Reshaping a nanobody against a sea louse protein

The surface this nanobody covers is a patch of helices and loops, with greasy side chains lying among acidic and polar ones. It belongs to mitochondrial isochorismatase domain-containing protein 2 from Lepeophtheirus salmonis. All structures and binding effects here are computed estimates, untested by experiment.

Target sequence: MSSLTRVSRIYPKNVLLLLCDMQEKFRPTISYFPQVIANTKKLMEVASILKIPMVATEQYPKGLGPTVEELDLHKFEIKPQEKTQFSMLTQDIVKSVEKKESLILCGIEAHACILHTVFDLVEMQKEVFIPVDCVSSRSLVERKLAFKRLESFPNVHLTTVETLVLEFLKSSAHPDFKACQRFISLPSEDSDIINIL

Starting nanobody: QVQLQESGGGLVQAGGSLRLSCAASGNILRTNAMGWYRQAPGKEREFVAAIFPSGFTVYADSVKGRFTISRDNAKNTVYLQMNSLKPEDTAVYYCASLSGRYWGQGTQVTVSS

In silico complex, binder last:
């Protein structure tokens, strides 16, 4: 072994959850969008319990509509930021990201706004966690090739909602274990992950 | 190990200008977002400006329109052009990577009224 093994652990106090462009007008075009929305909602519920901050973007909402109703941004007091650039890292979001060690990135599209956001985060040398069950594209080929490219960065980690929640809790003795566990007691919605990894 | 060395600080009257330079000893500007931070006496270190390899720039609200961050990849150097300086800009200015992994020693900027 030429180097020490490094573990990239994630902690609720050091993470920001990024919700990218999960908008109403994308419903007919995004593969497995209902499943991705449901899985993202589970993660948002856990993030709220654990006091993990969340930010959201909307690409050109005049034309693409608002964030899908299921995510219920108002419940979480999230005001989405409008953008026309692919990357989520607007002037204001960079300032929030700068303060955090790790980012969890959910949304669409894997090969467009997600990929460009990850480029910026890698250039900031952040640890990036991509729950693949919360990320999709219009086609499985674009989704698969995007994940393959994202995986090539040493500080980008493909994961799942269930894995992240268990990493946050670390023990069944965690005071929020019971409240969080109910969101992962059933398997996450399947978005054909086995065929795109 | 990458080293960052700031220069260009000094004493300037309010309304004046200074240009800070940050020379990097390694070829990190191609792959790292770089920035400037500052710390005034008795205050926490605060973000000032950043530049990404793509050329994308970010500024703190307090300096937007007065400061310009830039870089020269051939010289492996990041710059901060500071115009319309105010006494509130008095601080030690640090060049750093946005990861917080690499920091310079700092250069003093003092703006007299």
């Amino acid at each position: 072994m030429s180097s020490l093994t490094r573990v990239s652990r994630i902690y609720p106090k050091n993470v920001l959850l990024l919700l990218c462009d999960m908008q109403e007008k994308f419903r007919p075009t995004i593969s497995y969008f209902p499943q991705v929305i449901a899985n993202t909602k589970k993660l948002m519920e856990v993030a709220s319990i654990l006091k993990i901050p969340m930010v959201a973007t909307e690409q050109y909402p005049k034309g693409l509509g608002p964030t899908v109703e299921e995510l219920d941004l108002h419940k979480f007091e999230i005001k989405p930021q409008e953008k026309t650039q692919f990357s989520m890292l607007t002037q204001d979001i960079v300032k929030s990201v700068e303060k955090k060690e790790s980012l969890i990135l959910c949304g669409i599209e894997a090969h467009a706004c997600i990929l460009h956001t990850v480029f910026d985060l890698v250039e900031m040398q952040k640890e990036v966690f991509i729950p693949v069950d919360c990320v999709s594209s219009r086609s499985l080929v674009e989704r698969k090739l995007a994940f393959k490219r994202l995986e090539s960065f040493p500080n980008v980690h493909l994961t799942t909602v269930e894995t992240l929640v268990l990493e946050f809790l670390k023990s069944s003795a965690h005071p929020d274990f019971k409240a969080c566990q109910r969101f992962i007691s059933l398997p996450s919605e399947d978005s054909d992950i086995i065929n795109i990894l | 190990q990458v080293q960052l060395q700031e220069s260009g600080g000094g004493l300037v009257q309010a309304g004046g200008s200074l240009r800070l330079s940050c020379a990097a000893s390694g070829n990190i500007l191609r792959t790292n977002a770089m920035g400037w931070y500052r710390q005034a006496p008795g205050k926490e270190r605060e973000f000032v400006a950043a530049i990404f390899p793509s050329g994308f720039t970010v500024y703190a609200d307090s300096v937007k329109g007065r400061f310009t961050i830039s870089r020269d990849n051939a010289k492996n150097t990041v710059y901060l052009q500071m115009n319309s300086l105010k006494p509130e800009d008095t601080a030690v200015y640090y060049c750093a990577s946005l990861s917080g992994r690499y920091w310079g020693q700092g250069t003093q900027v003092t703006v007299s009224s």

Numbering runs sequentially along each chain, not by an antibody scheme. In the starting model, the binder's CDR1 loop meets target Glu123 and Gln125, CDR2 stretches from target Gln91 to Asp120 and Met124, and CDR3 rests against target Met124 and Gln125. Framework residues reach target Lys95 and Glu98. Each mutant is compared with the parent, the best design up to that point.

When leucine in place of Ala33 and histidine in place of Ser99 are modeled, the complex is strongly destabilized. Binder Ala33 hydrogen-bonds to target Glu123, backbone to backbone, while binder Ser99 rests against target Gln125. Larger side chains may crowd this close approach, but the mutant has no reliable pose to inspect.

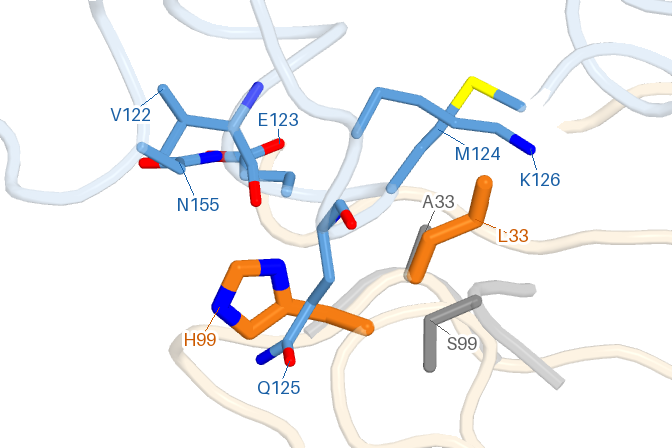
Leu33 and His99 overlaid on the parent's pose near target Glu123 and Gln125, with old side chains gray, new ones orange and target residues blue. In every panel, a dashed line is a polar contact in that particular model; a bond that most other predictions lack is treated as absent in the text.

Introduced into this binder, aspartate in place of Asn32 is a neutral change for predicted binding. Both side chains touch and hydrogen-bond to target Gln125, whose uncharged amide can partner either one. The parent stays.

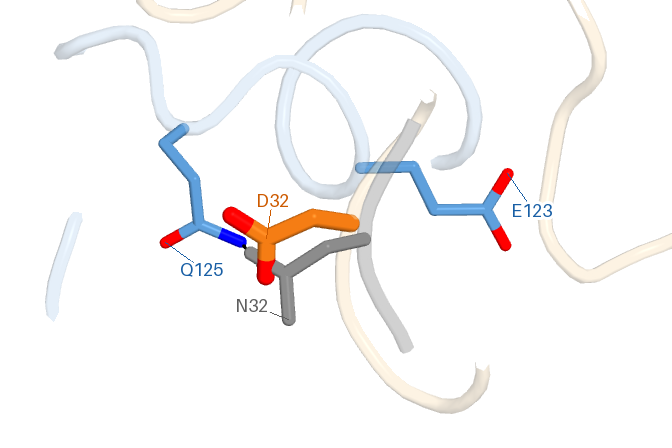
Aspartate in place of Asn32, with target Glu123 and Gln125.

I'd call the same aspartate in place of Asn32, together with methionine in place of Phe56, neutral for predicted binding. Binder Asp32 again holds target Gln125. In CDR2, Phe56 only grazes target Leu89, Gln91 and Val94, and methionine only grazes target Leu89 and Asp120. Neither greasy side chain seems to contribute much, and neither edit is kept.

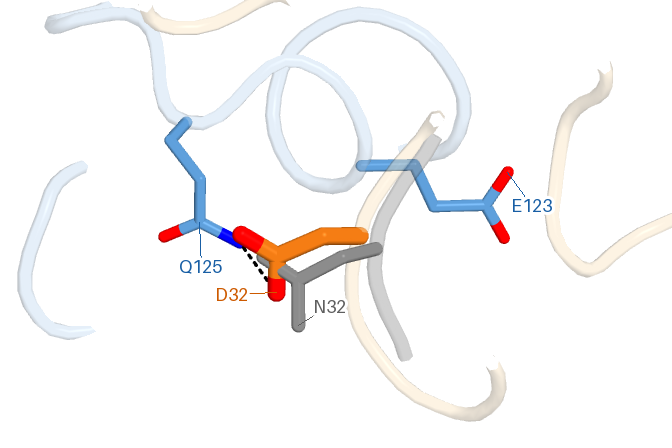
Aspartate in place of Asn32 in the double mutant, beside target Glu123 and Gln125.

What is modeled next is leucine in place of both Thr31 and Phe52, and it appears to impair binding severely. Binder Thr31 only brushes target Glu123, whereas binder Phe52 lies against target Asp120 and Met124. Losing that broad ring is a plausible cause, though the edits come together and no dependable pose emerges.

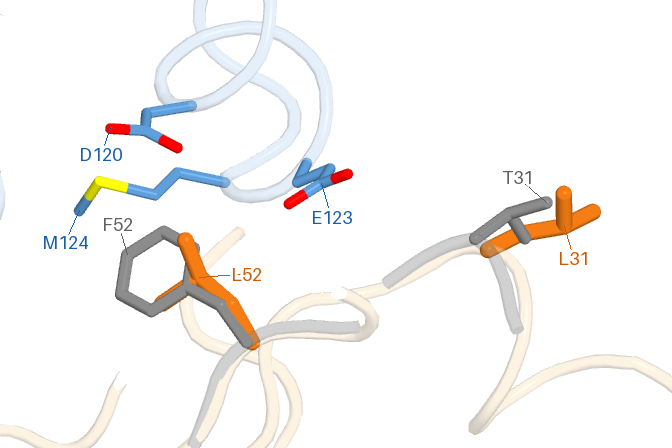
Leu31 and Leu52 overlaid on the parent's pose, with target Asp120, Glu123 and Met124.

Valine in place of Ala33, with phenylalanine in place of Leu98, is predicted to strongly disfavor complex formation. The edits add bulk at the binder's backbone link to target Glu123 and at its CDR3 contact with target Met124. Either site could be short of room, but the model cannot place this mutant with confidence.

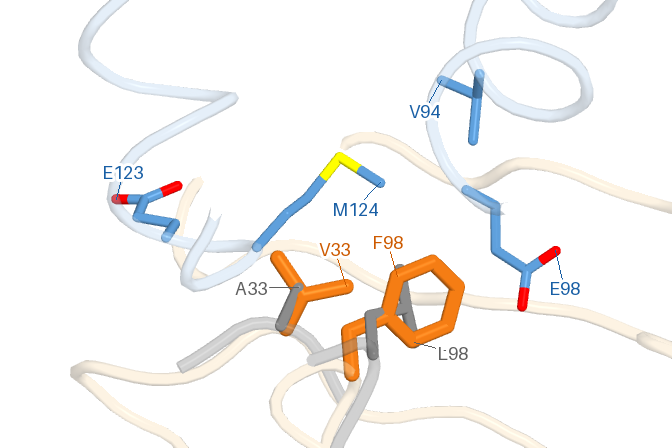
Val33 and Phe98, with target Val94, Glu98, Glu123 and Met124.

When arginine in place of Phe56 is modeled, the complex is stabilized. Where the ring made only glancing contact, arginine forms a salt bridge with target Asp120 and a hydrogen bond to the backbone of target Leu89. A long, positive side chain seems to suit this spot, enough to outweigh binder Tyr59 losing its backbone hydrogen bond to target Gln91. This mutant becomes the parent.

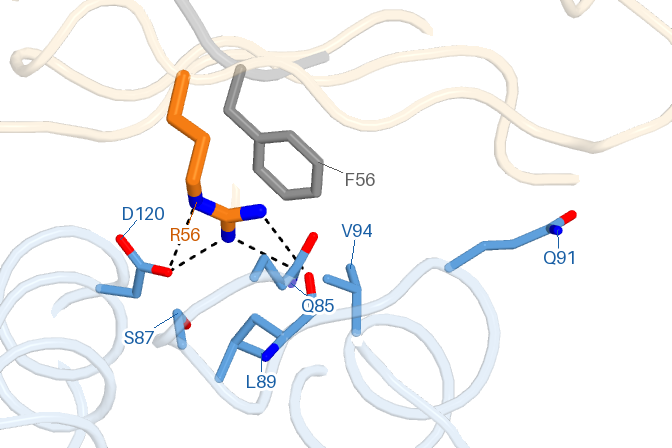
Arginine in place of Phe56, among target Gln85, Ser87, Leu89 and Asp120.

Introduced into the new parent, histidine in place of Arg56 is a predicted setback for binding. Histidine touches target Leu89 and hydrogen-bonds to target Asp120, but the salt bridge and the bond to the target backbone are gone. Being shorter and mostly uncharged, it probably cannot do arginine's job, even though binder Phe47 gains contact with target Gln91.

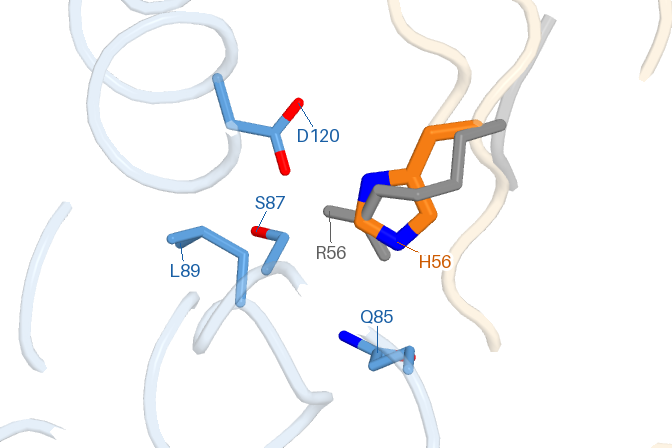
Histidine in place of Arg56, near target Leu89 and Asp120.

I'd call leucine in place of Pro53, with lysine in place of Arg101, a predicted winner for binding. Binder Leu53 keeps proline's contact with target Glu123 and adds a backbone hydrogen bond, perhaps because leucine has the backbone NH that proline lacks. Binder Arg56 also reaches target Gln85, while binder Val58 leaves target Val94. Binder position 101 has no steady contact either way, making Leu53 the likelier, though unproven, contributor. Both edits carry forward.

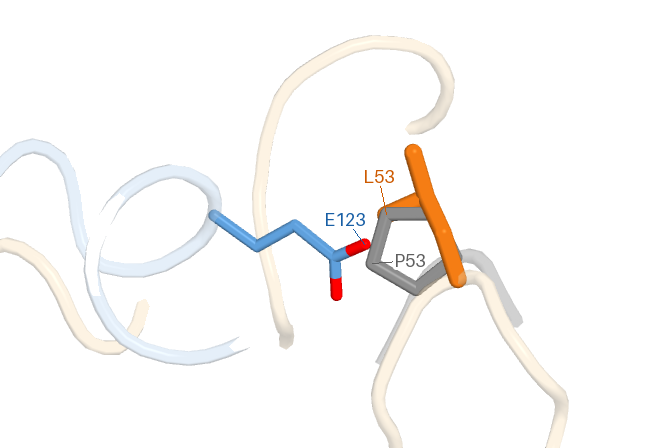
Leucine in place of Pro53, beside target Glu123.

The next model has tyrosine in place of Phe52 and phenylalanine in place of Tyr59, and binding appears badly impaired. Binder Phe52 now sits against target Asp120, Glu123 and Met124, while binder Tyr59 hardly reaches target Gln91. An extra hydroxyl may not fit at the more enclosed site, but without a trustworthy pose that remains a guess.

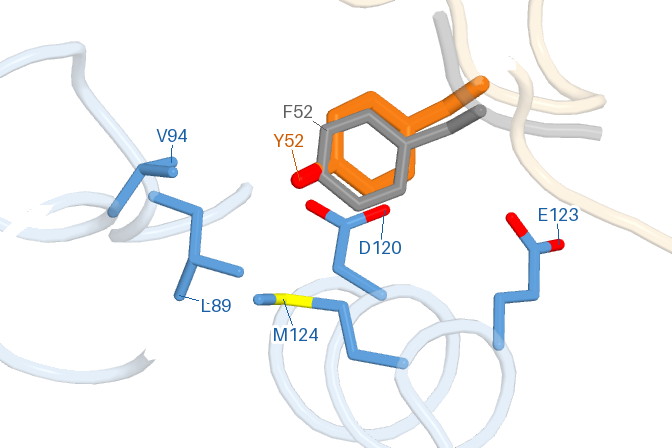
Tyrosine in place of Phe52, among target Leu89, Val94, Asp120, Glu123 and Met124.

Phenylalanine in place of Leu53 likely disfavors complex formation. It keeps both the packing and the backbone hydrogen bond with target Glu123, and binder Val58 regains target Val94, but binder Asn32 loses its hold on target Gln125. The larger ring may be nudging the neighboring CDR1 out of position.

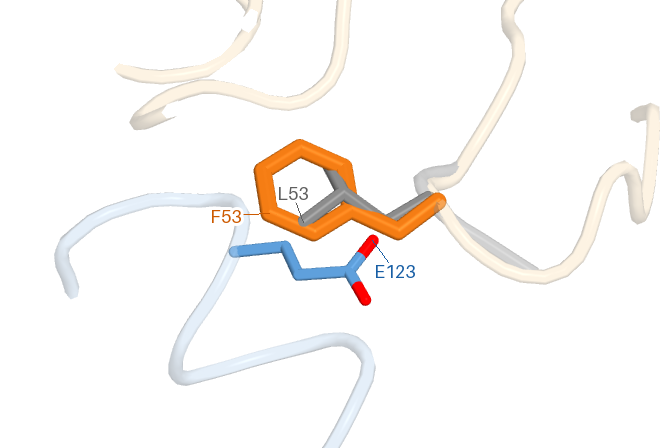
Phenylalanine in place of Leu53, beside target Glu123.

When isoleucine in place of Leu98 is modeled, the complex is sharply destabilized. Both isomers touch target Met124, and the only loss is a hydrogen bond from binder Asp61 to target Gln91. Branching nearer the backbone may spoil the fit, but the contacts do not explain so large a drop.

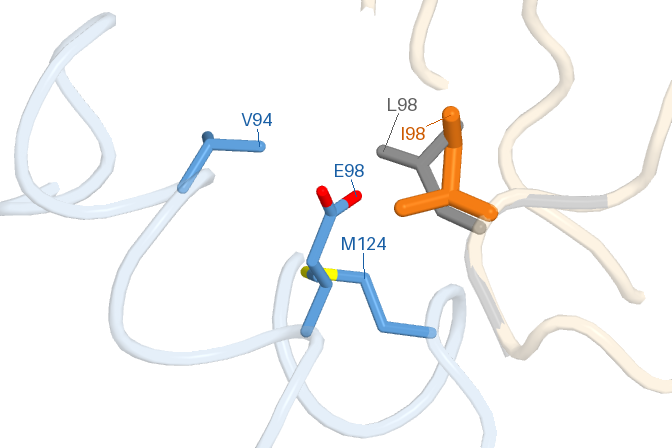
Isoleucine in place of Leu98, with target Val94, Glu98 and Met124.

Introduced together, alanines in place of Thr57 and Tyr59 improve predicted binding. Binder position 57 has no steady contact before or after, and position 59 still just skims target Gln91. Between them, binder Val58 gains contact with target Thr90, while binder Asp61 loses a backbone hydrogen bond to target Gln91. Smaller side chains may let this stretch settle differently, though neither edit can be credited alone. This is the new parent.

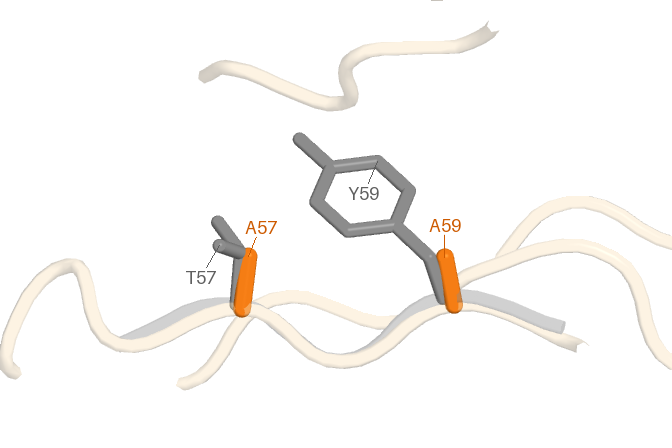
Alanines in place of Thr57 and Tyr59, with no target residue near enough to draw.

I'd call histidine in place of Asn32, with aspartate in place of Leu98, a heavy loser for predicted binding. Binder His32 touches target Gln125 without the hydrogen bond. Binder Asp98 abandons target Met124 for Gln125, plausibly because a charge is a poor match for methionine. Binder Ser99 shifts from target Gln125 to Glu98, and binder Phe52 loses target Glu123.

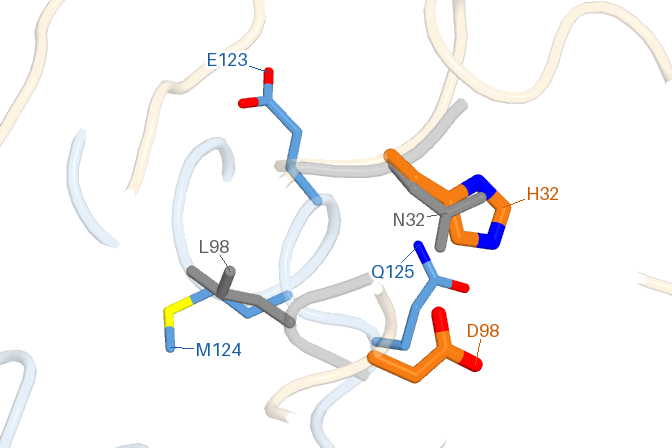
Asp98 and His32 near target Glu123, Met124 and Gln125, with the parent overlaid on the mutant's pose.

Modeled next are lysine in place of Arg56 and aspartate in place of Ser99, which appear to weaken binding greatly. Lysine keeps the links to target Asp120 and Leu89, but lacks the hydrogen bonds that arginine's forked tip now makes to target Gln85 and Ser87. Binder Asp99 still touches target Gln125, yet brings negative charge toward an acidic surface. Either edit could be responsible.

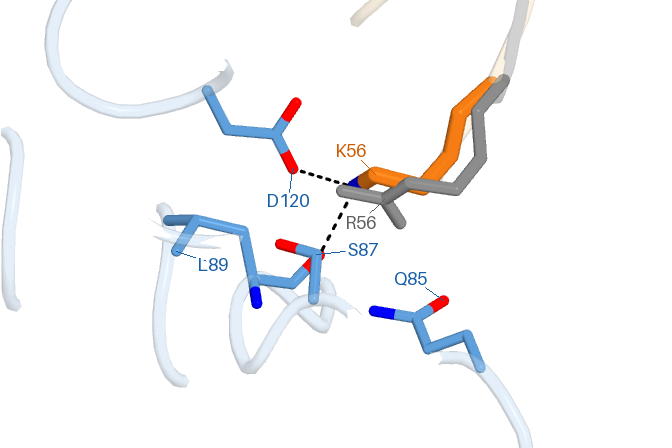
Lysine in place of Arg56, with target Gln85, Ser87, Leu89 and Asp120.

Isoleucine in place of Thr31, with phenylalanine in place of Leu98, likely disfavors complex formation by a wide margin. Binder Ile31 preserves a backbone hydrogen bond to target Gln125, and the ring spreads beyond target Met124 to Val94 and Glu98. Binder Val58 and Ala59 gain contacts too, but binder Asn32, Tyr37 and Phe47 lose their packing against target Gln125, Glu98 and Val94, respectively. The ring may win its contacts by displacing its neighbors.

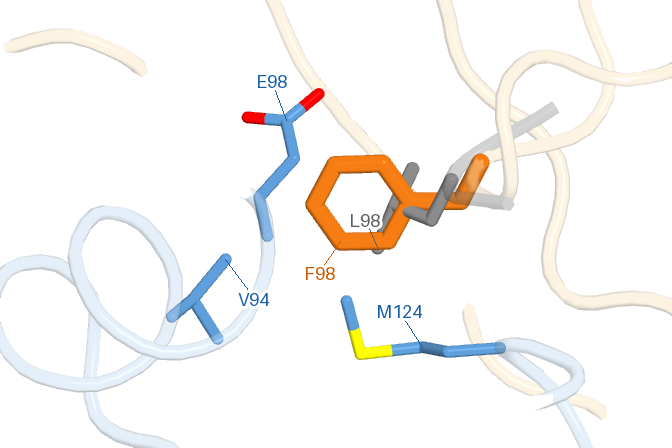
Phenylalanine in place of Leu98, against target Val94, Glu98 and Met124.

When serine in place of Arg30 and glycine in place of Asn32 are modeled, the complex is destabilized. Binder position 30 has no lasting contact in either form. Gly32, with no side chain, gives up target Gln125 and only brushes target Glu123, and binder Thr31 loses its backbone bond to target Gln125 too. A loosened CDR1 seems the likeliest explanation.

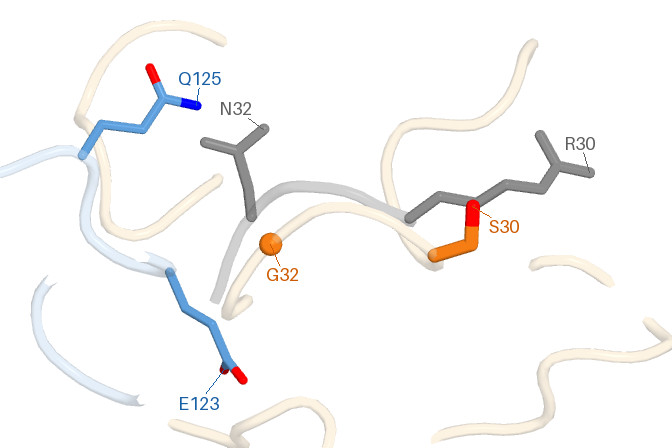
Ser30 and Gly32, with target Glu123 and Gln125.

Introduced into this binder, glutamine in place of Leu98 is a major predicted setback for binding. It still touches target Met124, so the contacts offer no clear reason. A polar amide may make a poorer partner for methionine, although isoleucine's result suggests that shape matters as well as greasiness.

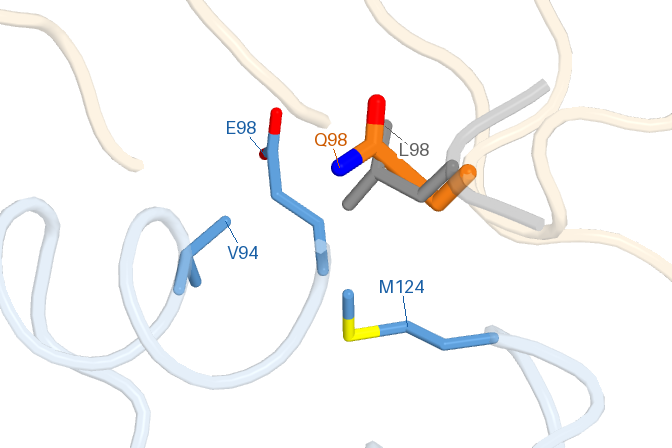
Glutamine in place of Leu98, with target Val94, Glu98 and Met124.

The best design overall carries Leu53, Arg56, Ala57, Ala59 and Lys101. It has a confidently modeled interface and is predicted to bind far better than the starting nanobody.

Its sequence: QVQLQESGGGLVQAGGSLRLSCAASGNILRTNAMGWYRQAPGKEREFVAAIFLSGRAVAADSVKGRFTISRDNAKNTVYLQMNSLKPEDTAVYYCASLSGKYWGQGTQVTVSS

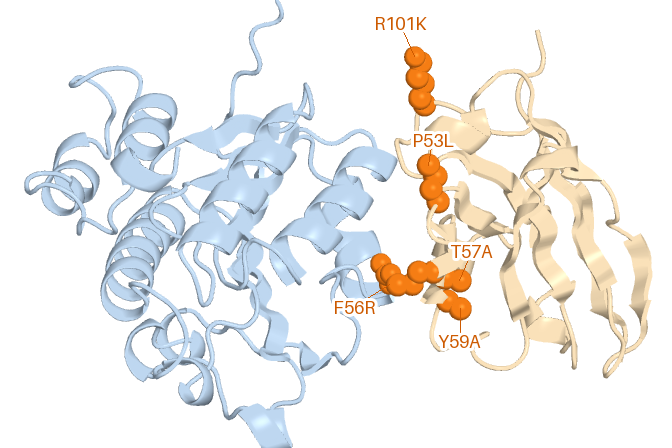
The final complex, with the target pale blue, the binder pale orange and the changed side chains as orange spheres.

So what does this target want? The predictions favor arginine at binder position 56, pairing with target Asp120 while hydrogen-bonding to Gln85, Ser87 and the Leu89 backbone. They favor binder Phe52 and Leu98 against target Met124, with the ring also covering target Leu89 and Val94. Target Glu123 is best met by backbone hydrogen bonds from a small Ala33 and a medium-sized Leu53, and target Gln125 by a short hydrogen-bonding side chain at binder position 32, asparagine or aspartate, supported by Thr31 and Ser99. Binder Tyr37, Phe47, Val58 and Asp61 hold the rest of the patch, and alanines at binder positions 57 and 59 do well as a pair.

The predictions argue against replacing binder Leu98, even with its isomer, and against histidine at 56 or phenylalanine at 53. Changes to binder Ala33, Phe52 and Ser99, and lysine at 56, also look risky, though they appear only in double mutants. In these models, added bulk helps less reliably than a side chain that satisfies the target's polar groups and leaves neighboring contacts in place.